Shaping a minibinder against a Nitrospirota response regulator

A phenylalanine in a loop is the only aromatic residue at this site on the target, a response regulator from Nitrospirota. Beside it lie helices rich in leucine. The binder, 94 residues long, faces the site with its first two helices.

Target sequence: MKKILIADDEVPIRLLIHSTLESEEYHIIESENGPDTVAKCLEERPDLLILDLMMPGISGEEVCKKVRSDLRTKAIPIIILTGRGKLSENEAKSFDANVYLTKPFSPLELLDCVSKILTRKK

Starting binder: MSSNEKLAKKFVKILKLYRAIVMGAIYKLKGGDEFTEEDEEFFKELAESFGFTPEEIKEVLDKVDDEELKEEVKEELEKTKETFDELDELLKKR

Structure prediction before any mutation:
Amino acid sequence: MKKILIADDEVPIRLLIHSTLESEEYHIIESENGPDTVAKCLEERPDLLILDLMMPGISGEEVCKKVRSDLRTKAIPIIILTGRGKLSENEAKSFDANVYLTKPFSPLELLDCVSKILTRKK
Amino acid sequence: MSSNEKLAKKFVKILKLYRAIVMGAIYKLKGGDEFTEEDEEFFKELAESFGFTPEEIKEVLDKVDDEELKEEVKEELEKTKETFDELDELLKKR
Repeated sequence: MKKILIADDEVPIRLLIHSTLESEEYHIIESENGPDTVAKCLEERPDLLILDLMMPGISGEEVCKKVRSDLRTKAIPIIILTGRGKLSENEAKSFDANVYLTKPFSPLELLDCVSKILTRKK
Repeated sequence: MSSNEKLAKKFVKILKLYRAIVMGAIYKLKGGDEFTEEDEEFFKELAESFGFTPEEIKEVLDKVDDEELKEEVKEELEKTKETFDELDELLKKR
């Protein structure tokens, strides 16, 4: 069972993402702020972090940097959720994220993105 | 239950959640609670974050054999659209 951490400070958004990803194959854990997200990456060692940069204060950017800087968490795949036009090419490279999903995205896009990252090679 | 039926049930669940969230906004606008600038920004982002395209809906419906489930998806989609239209009308009056 793959463990997925959803980091977003908006309760309704977390519920929508949680409901989209709900499956017998996934164990979902949630976080509502940057420091808690970093702590849970260390404690839970999730197989995937879904990280919304649209949080106030751009704390998602700091979370990504912290996760990538620690040997225990740097290998965790990260999907960054970002608004259209809010992430330049240089900013994308600086995050060292695995996938960037631009809003608006559909439940199907999110499911496909997550499945591709968590599916083993054929 | 097939993977297509599971996906269709996810759509129904997501549509119901989306509608409930937007109904909260409508409640505030009709004098239940204060509707702040933060609320307005949030609902704008919500609308931009979880779009459902006609193509995605058609793709899901075409793969489902259960006619009751197909009708449930169509009903929830229509209710959700109506709820967003009501929100739009209330926001234009501000």

Every structure and binding verdict here comes from computation, not from experiment. Each candidate is made from, and compared with, the best design so far, called the incumbent. Mutations are always in the binder.

1. Q: Does S49Y+F52N leave predicted binding unchanged? A: No, it goes up. In helix 2, S49 touches the target's K103 and makes a backbone hydrogen bond with F105. Y49 lacks that bond but spreads across the target's I13, K103, P104 and F105, while N52 gives up the phenylalanine's contact with target P107. A broad ring plausibly suits this patch, though neither mutation is tested alone. Both are carried forward.

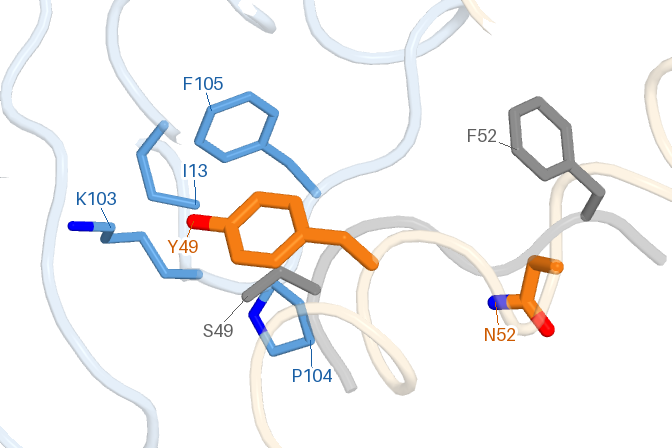
S49Y+F52N near target I13, K103, P104 and F105, with the old binder laid onto the new pose, old side chains gray, new ones orange and target residues blue. The close-ups each come from a single predicted structure, whose polar contacts are dashed; the text goes by what most predictions agree on, which may be fewer bonds.

2. Q: After the E48A mutation, does predicted binding go down? A: No, it stays about level. Glutamate and alanine both rest against the target's P104, so this helix 2 contact seems not to need a charge. The incumbent keeps E48.

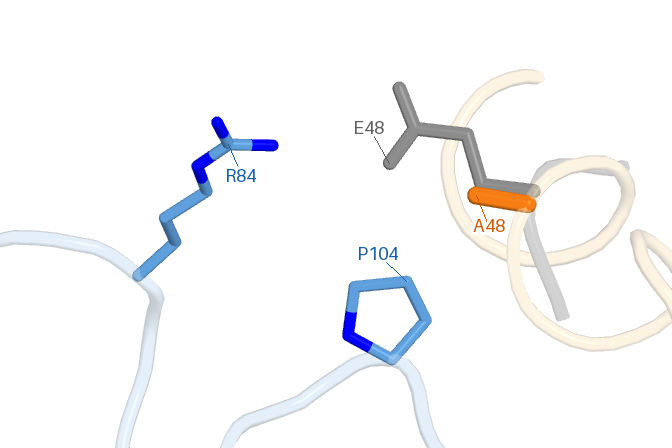
E48A beside target R84 and P104.

3. Q: If T53M were made, would predicted binding suffer? A: Yes, it would. Threonine only grazes the target's P107, and methionine settles against it. Other contacts form too, but binder L17 loses target L16 and binder I21 loses target P12. The longer side chain may shift how helix 1 sits. T53 stays.

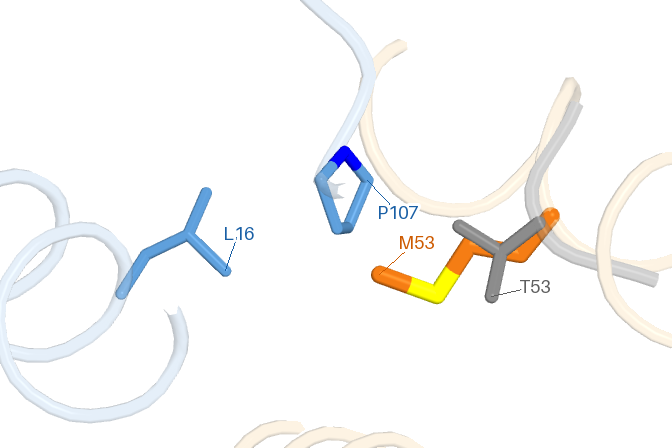
T53M with target L16 and P107.

4. Q: Does Y49K leave predicted binding unchanged? A: No, it drops sharply. Lysine forms salt bridges with the target's D8 and D52 and still touches I13 and K103, but abandons P104 and F105. Charge pairing apparently cannot replace the ring's coverage of this loop. Y49 stays.

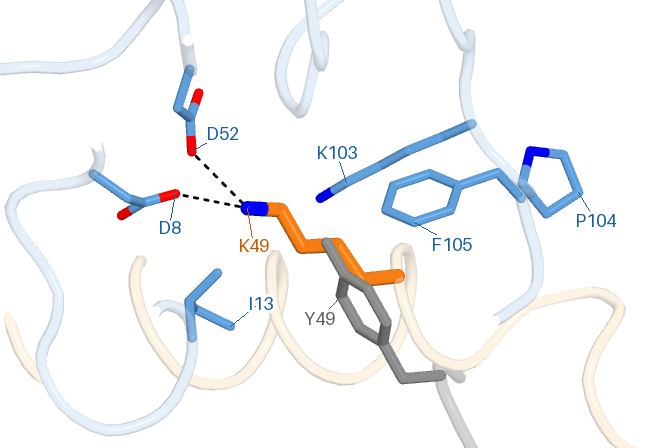
Y49K among target D8, I13, D52, K103, P104 and F105.

5. Q: Does predicted binding fall after V60Y? A: Yes, it falls. Valine and tyrosine alike only brush the target's L108 from helix 2, so the contacts do not explain the loss. V60 stays.

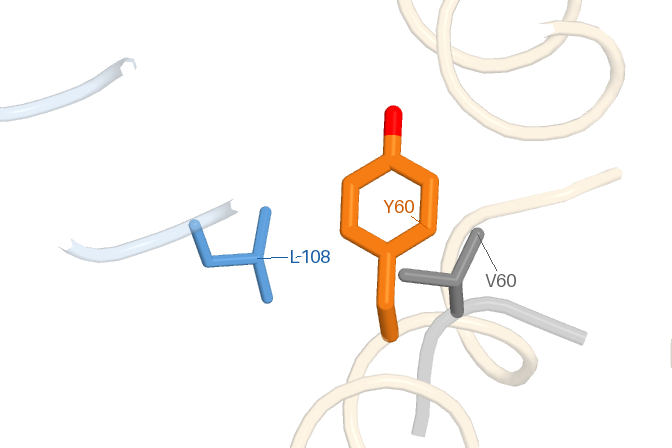
V60Y near target L108.

6. Q: Would I57F hurt predicted binding? A: Yes, it would. Isoleucine has no lasting target contact, whereas phenylalanine reaches the target's L108. Meanwhile binder F11 loses target P107, so the new ring may crowd the space between the binder's helices. I57 stays.

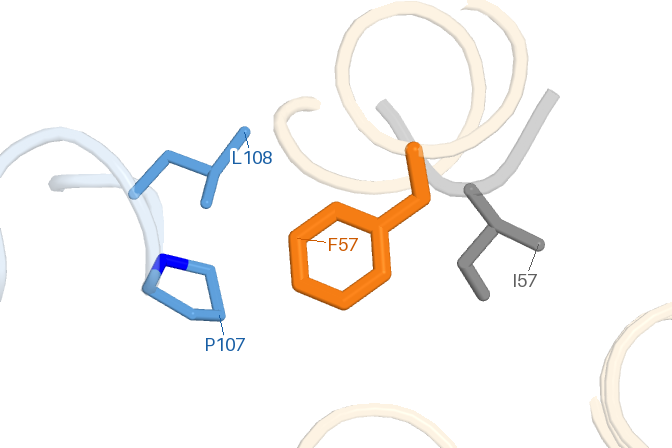
I57F beside target P107 and L108.

7. Q: Does L7K+L17F leave predicted binding unchanged? A: No, it goes down. Both sit in helix 1. K7 keeps the target's L108 and adds a salt bridge to D112, while F17 keeps the target's L15 and L16 and adds S19. However, binder F11, I14 and I21 lose target P107, T20 and P12 respectively. Either mutation could be responsible, and neither is kept.

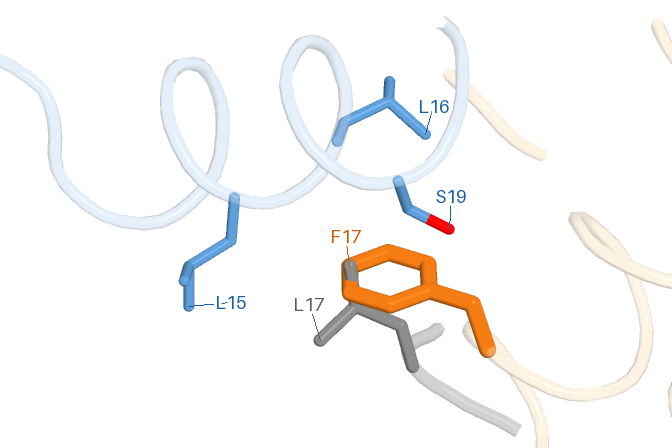
L17F against target L15, L16 and S19.

8. Q: After K10L+L17F, does predicted binding go down? A: Yes, steeply. Binder K10 hydrogen-bonds to the backbone of the target's T20 and E22. Leucine preserves the packing on target T20 and L111 but has no side-chain donor for those bonds. F17 touches the same target leucines as L17, and binder I21 again loses target P12. The missing bonds are a likely cost, although K10L is not isolated. Both are dropped.

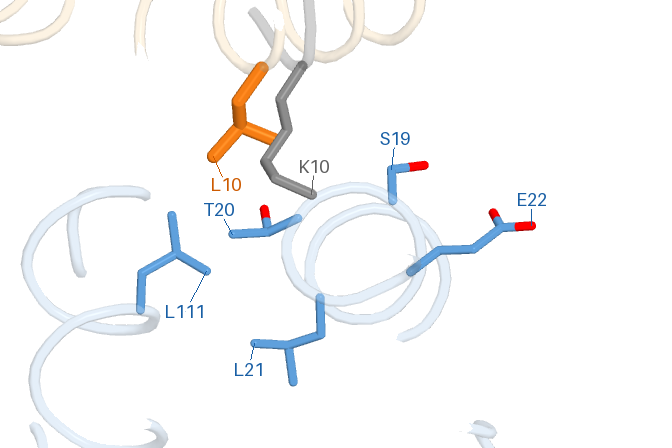
K10L with target S19, T20, L21, E22 and L111.

9. Q: If L46F were made, would predicted binding suffer? A: No, it would improve. From helix 2, leucine only skims the target's I13 and L16, whereas phenylalanine presses on I13. Binder Y49 gains target L16, and binder F42 gains target E10, while binder E45 no longer lies close to that like charge. The ring probably fills spare room over a nonpolar surface. L46F joins the incumbent.

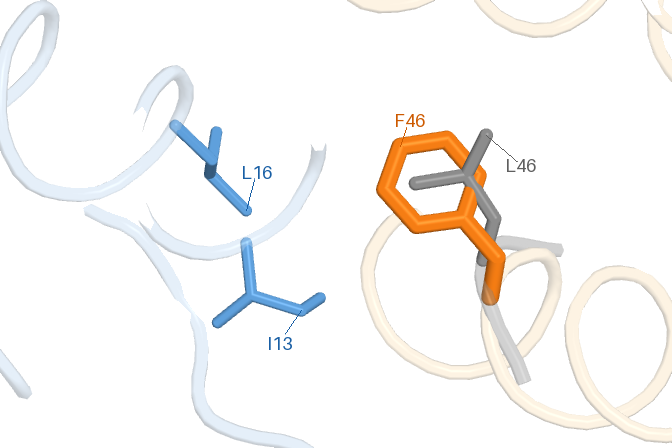
L46F facing target I13 and L16.

10. Q: Does L7K+E41K leave predicted binding unchanged? A: No, it declines. K7 touches the target's L108 as leucine does, this time without a salt bridge. Position 41, in helix 2, has no stable target contact with either charge. Suspicion falls on position 7, but this pair cannot settle it. Neither is kept.

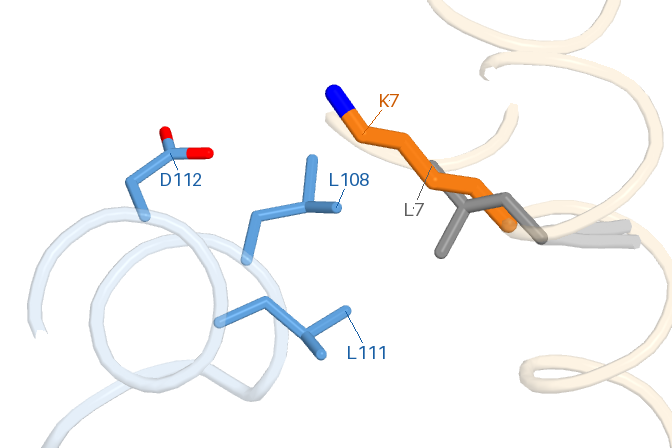
L7K near target L108, L111 and D112.

11. Q: After L7K alone, does predicted binding go down? A: Yes, it does, so this mutation is a liability by itself. The contact with target L108 persists, but a charged lysine is presumably a poorer partner for it than another leucine. L7 stays.

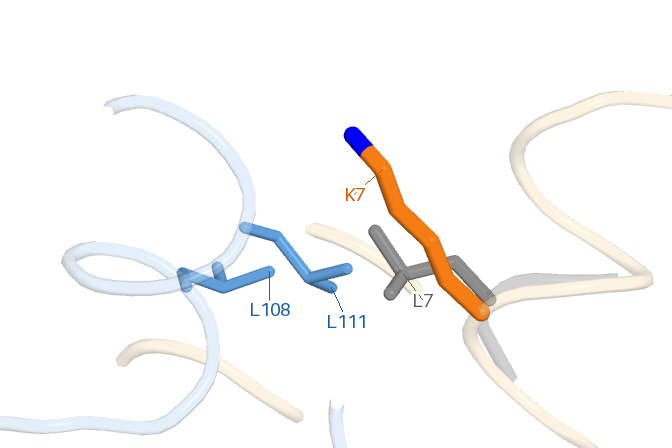
L7K beside target L108 and L111.

12. Q: Would predicted binding suffer under T53S+E56D? A: No, it would hold roughly steady. Serine loses threonine's faint touch on the target's P107. Aspartate, like glutamate, hydrogen-bonds to the target's S106 and lies against L108, so a shorter acid appears sufficient in this part of helix 2. The incumbent stands.

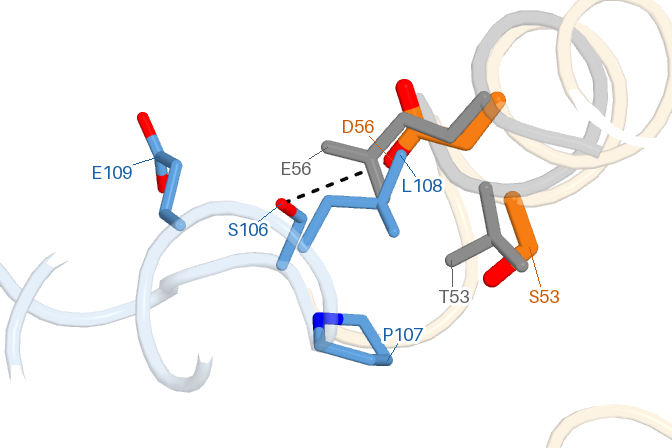
T53S+E56D with target S106, P107, L108 and E109.

13. Q: Does L7K+E34K leave predicted binding unchanged? A: No, it goes down. Position 34 lies in a binder loop and has no regular target contact before or after. K7 again meets the target's L108, and the loss matches the pattern of L7K alone. Both are discarded.

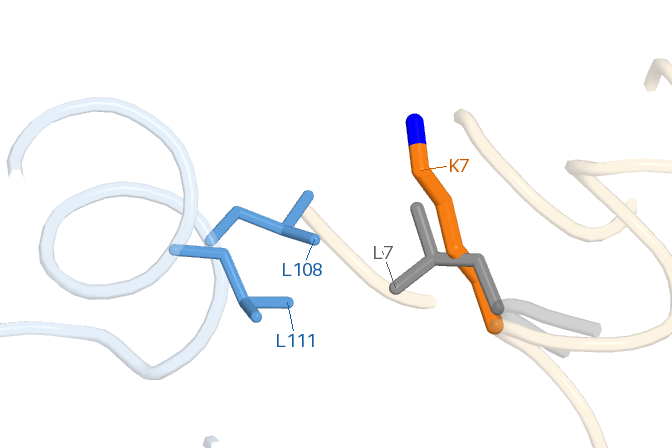
L7K next to target L108 and L111.

14. Q: Does predicted binding fall after Y49I+E56K? A: Yes, by a wide margin. Isoleucine retains only the target's F105, giving up I13, L16, K103 and P104. K56 still touches the target's L108 but trades the S106 hydrogen bond for a salt bridge with E109. Lost coverage and the lost bond may both matter, and their shares cannot be separated. Neither mutation is kept.

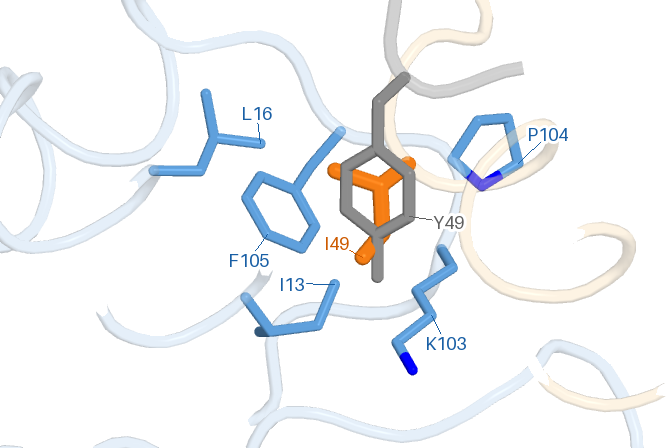
Y49I among target I13, L16, K103, P104 and F105.

15. Q: If F42Y were made, would predicted binding suffer? A: Yes, it would. In helix 2, phenylalanine covers the target's E10, P12 and I13, but tyrosine holds only P12. The added hydroxyl may push the ring out of a close fit. F42 stays.

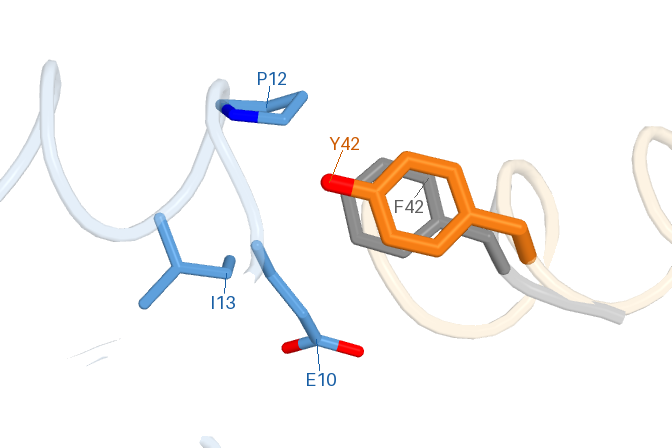
F42Y against target E10, P12 and I13.

16. Q: Does I14L+P54K leave predicted binding unchanged? A: No, it rises. In helix 1, leucine keeps the target's P107 and touches S19 in place of T20. Position 54, in helix 2, makes no persistent target contact as proline or lysine. Nearby, however, binder N52 gains hydrogen bonds to the backbone of target P104 and F105. Both mutations enter the incumbent.

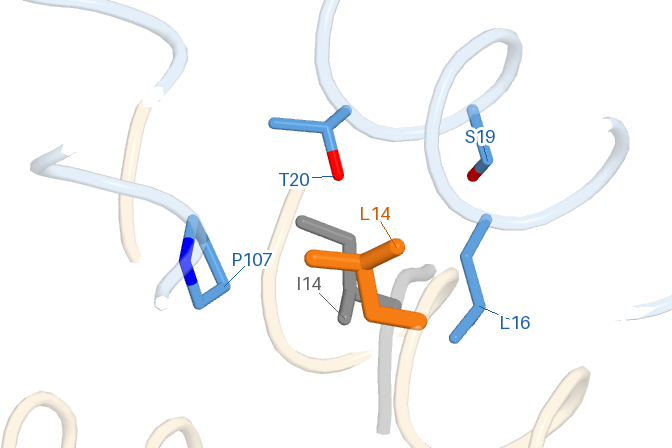
I14L with target L16, S19, T20 and P107.

17. Q: After the L14I mutation, does predicted binding go down? A: No, it stays about level. Isoleucine returns from the target's S19 to T20 and keeps P107. Since the reversal costs little, P54K probably supplies the preceding gain, perhaps because removing proline lets the backbone near binder N52 adjust. The incumbent keeps L14.

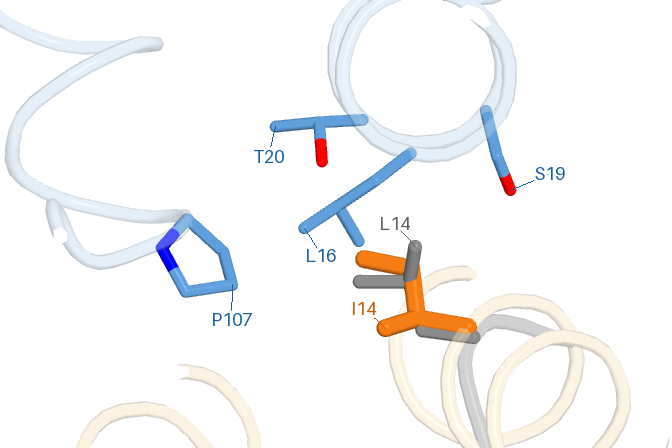
L14I with target L16, S19, T20 and P107.

The best design is candidate 16, carrying I14L+L46F+S49Y+F52N+P54K. It is predicted to bind far better than the starting binder, and its interface is modelled with confidence.

Final binder: MSSNEKLAKKFVKLLKLYRAIVMGAIYKLKGGDEFTEEDEEFFKEFAEYFGNTKEEIKEVLDKVDDEELKEEVKEELEKTKETFDELDELLKKR

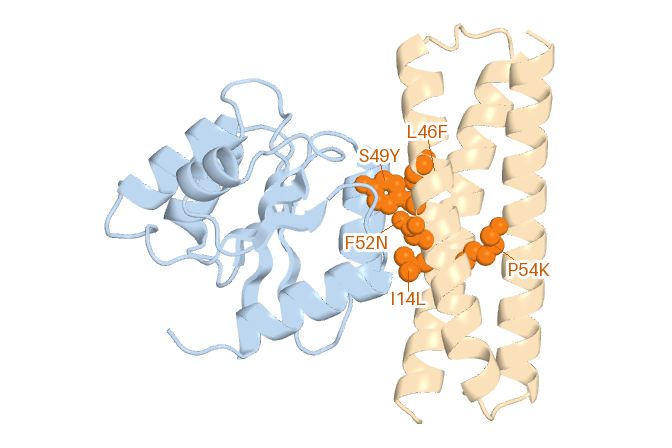
The final complex, with the target pale blue, the binder pale orange and side chains that differ from the start as orange spheres.

What does this target want? The predictions favor aromatic coverage from helix 2: phenylalanines at binder positions 42 and 46 over the target's P12 and I13, and tyrosine at 49 reaching from I13 and L16 to the K103–F105 loop. From helix 1 they favor leucine at 7 against target L108, and either leucine or isoleucine at 14 against target P107. Binder L17, Y18 and I21 complete the cover around target P12, L15 and L16.

The favored polar contacts, inferred from combined mutations, are binder K10 to the backbone of target T20 and E22, binder N52 to the backbone of target P104 and F105, and an acid at 56 to target S106. Lysine appears preferable to proline at binder position 54, and 48 tolerates alanine.

The predictions discourage extra bulk at binder positions 53, 57 and 60, a hydroxyl on the ring at 42, and lysine at 7 or 49. No candidate here that swaps a nonpolar or hydrogen-bonding residue for a salt-bridging lysine is predicted to come out ahead.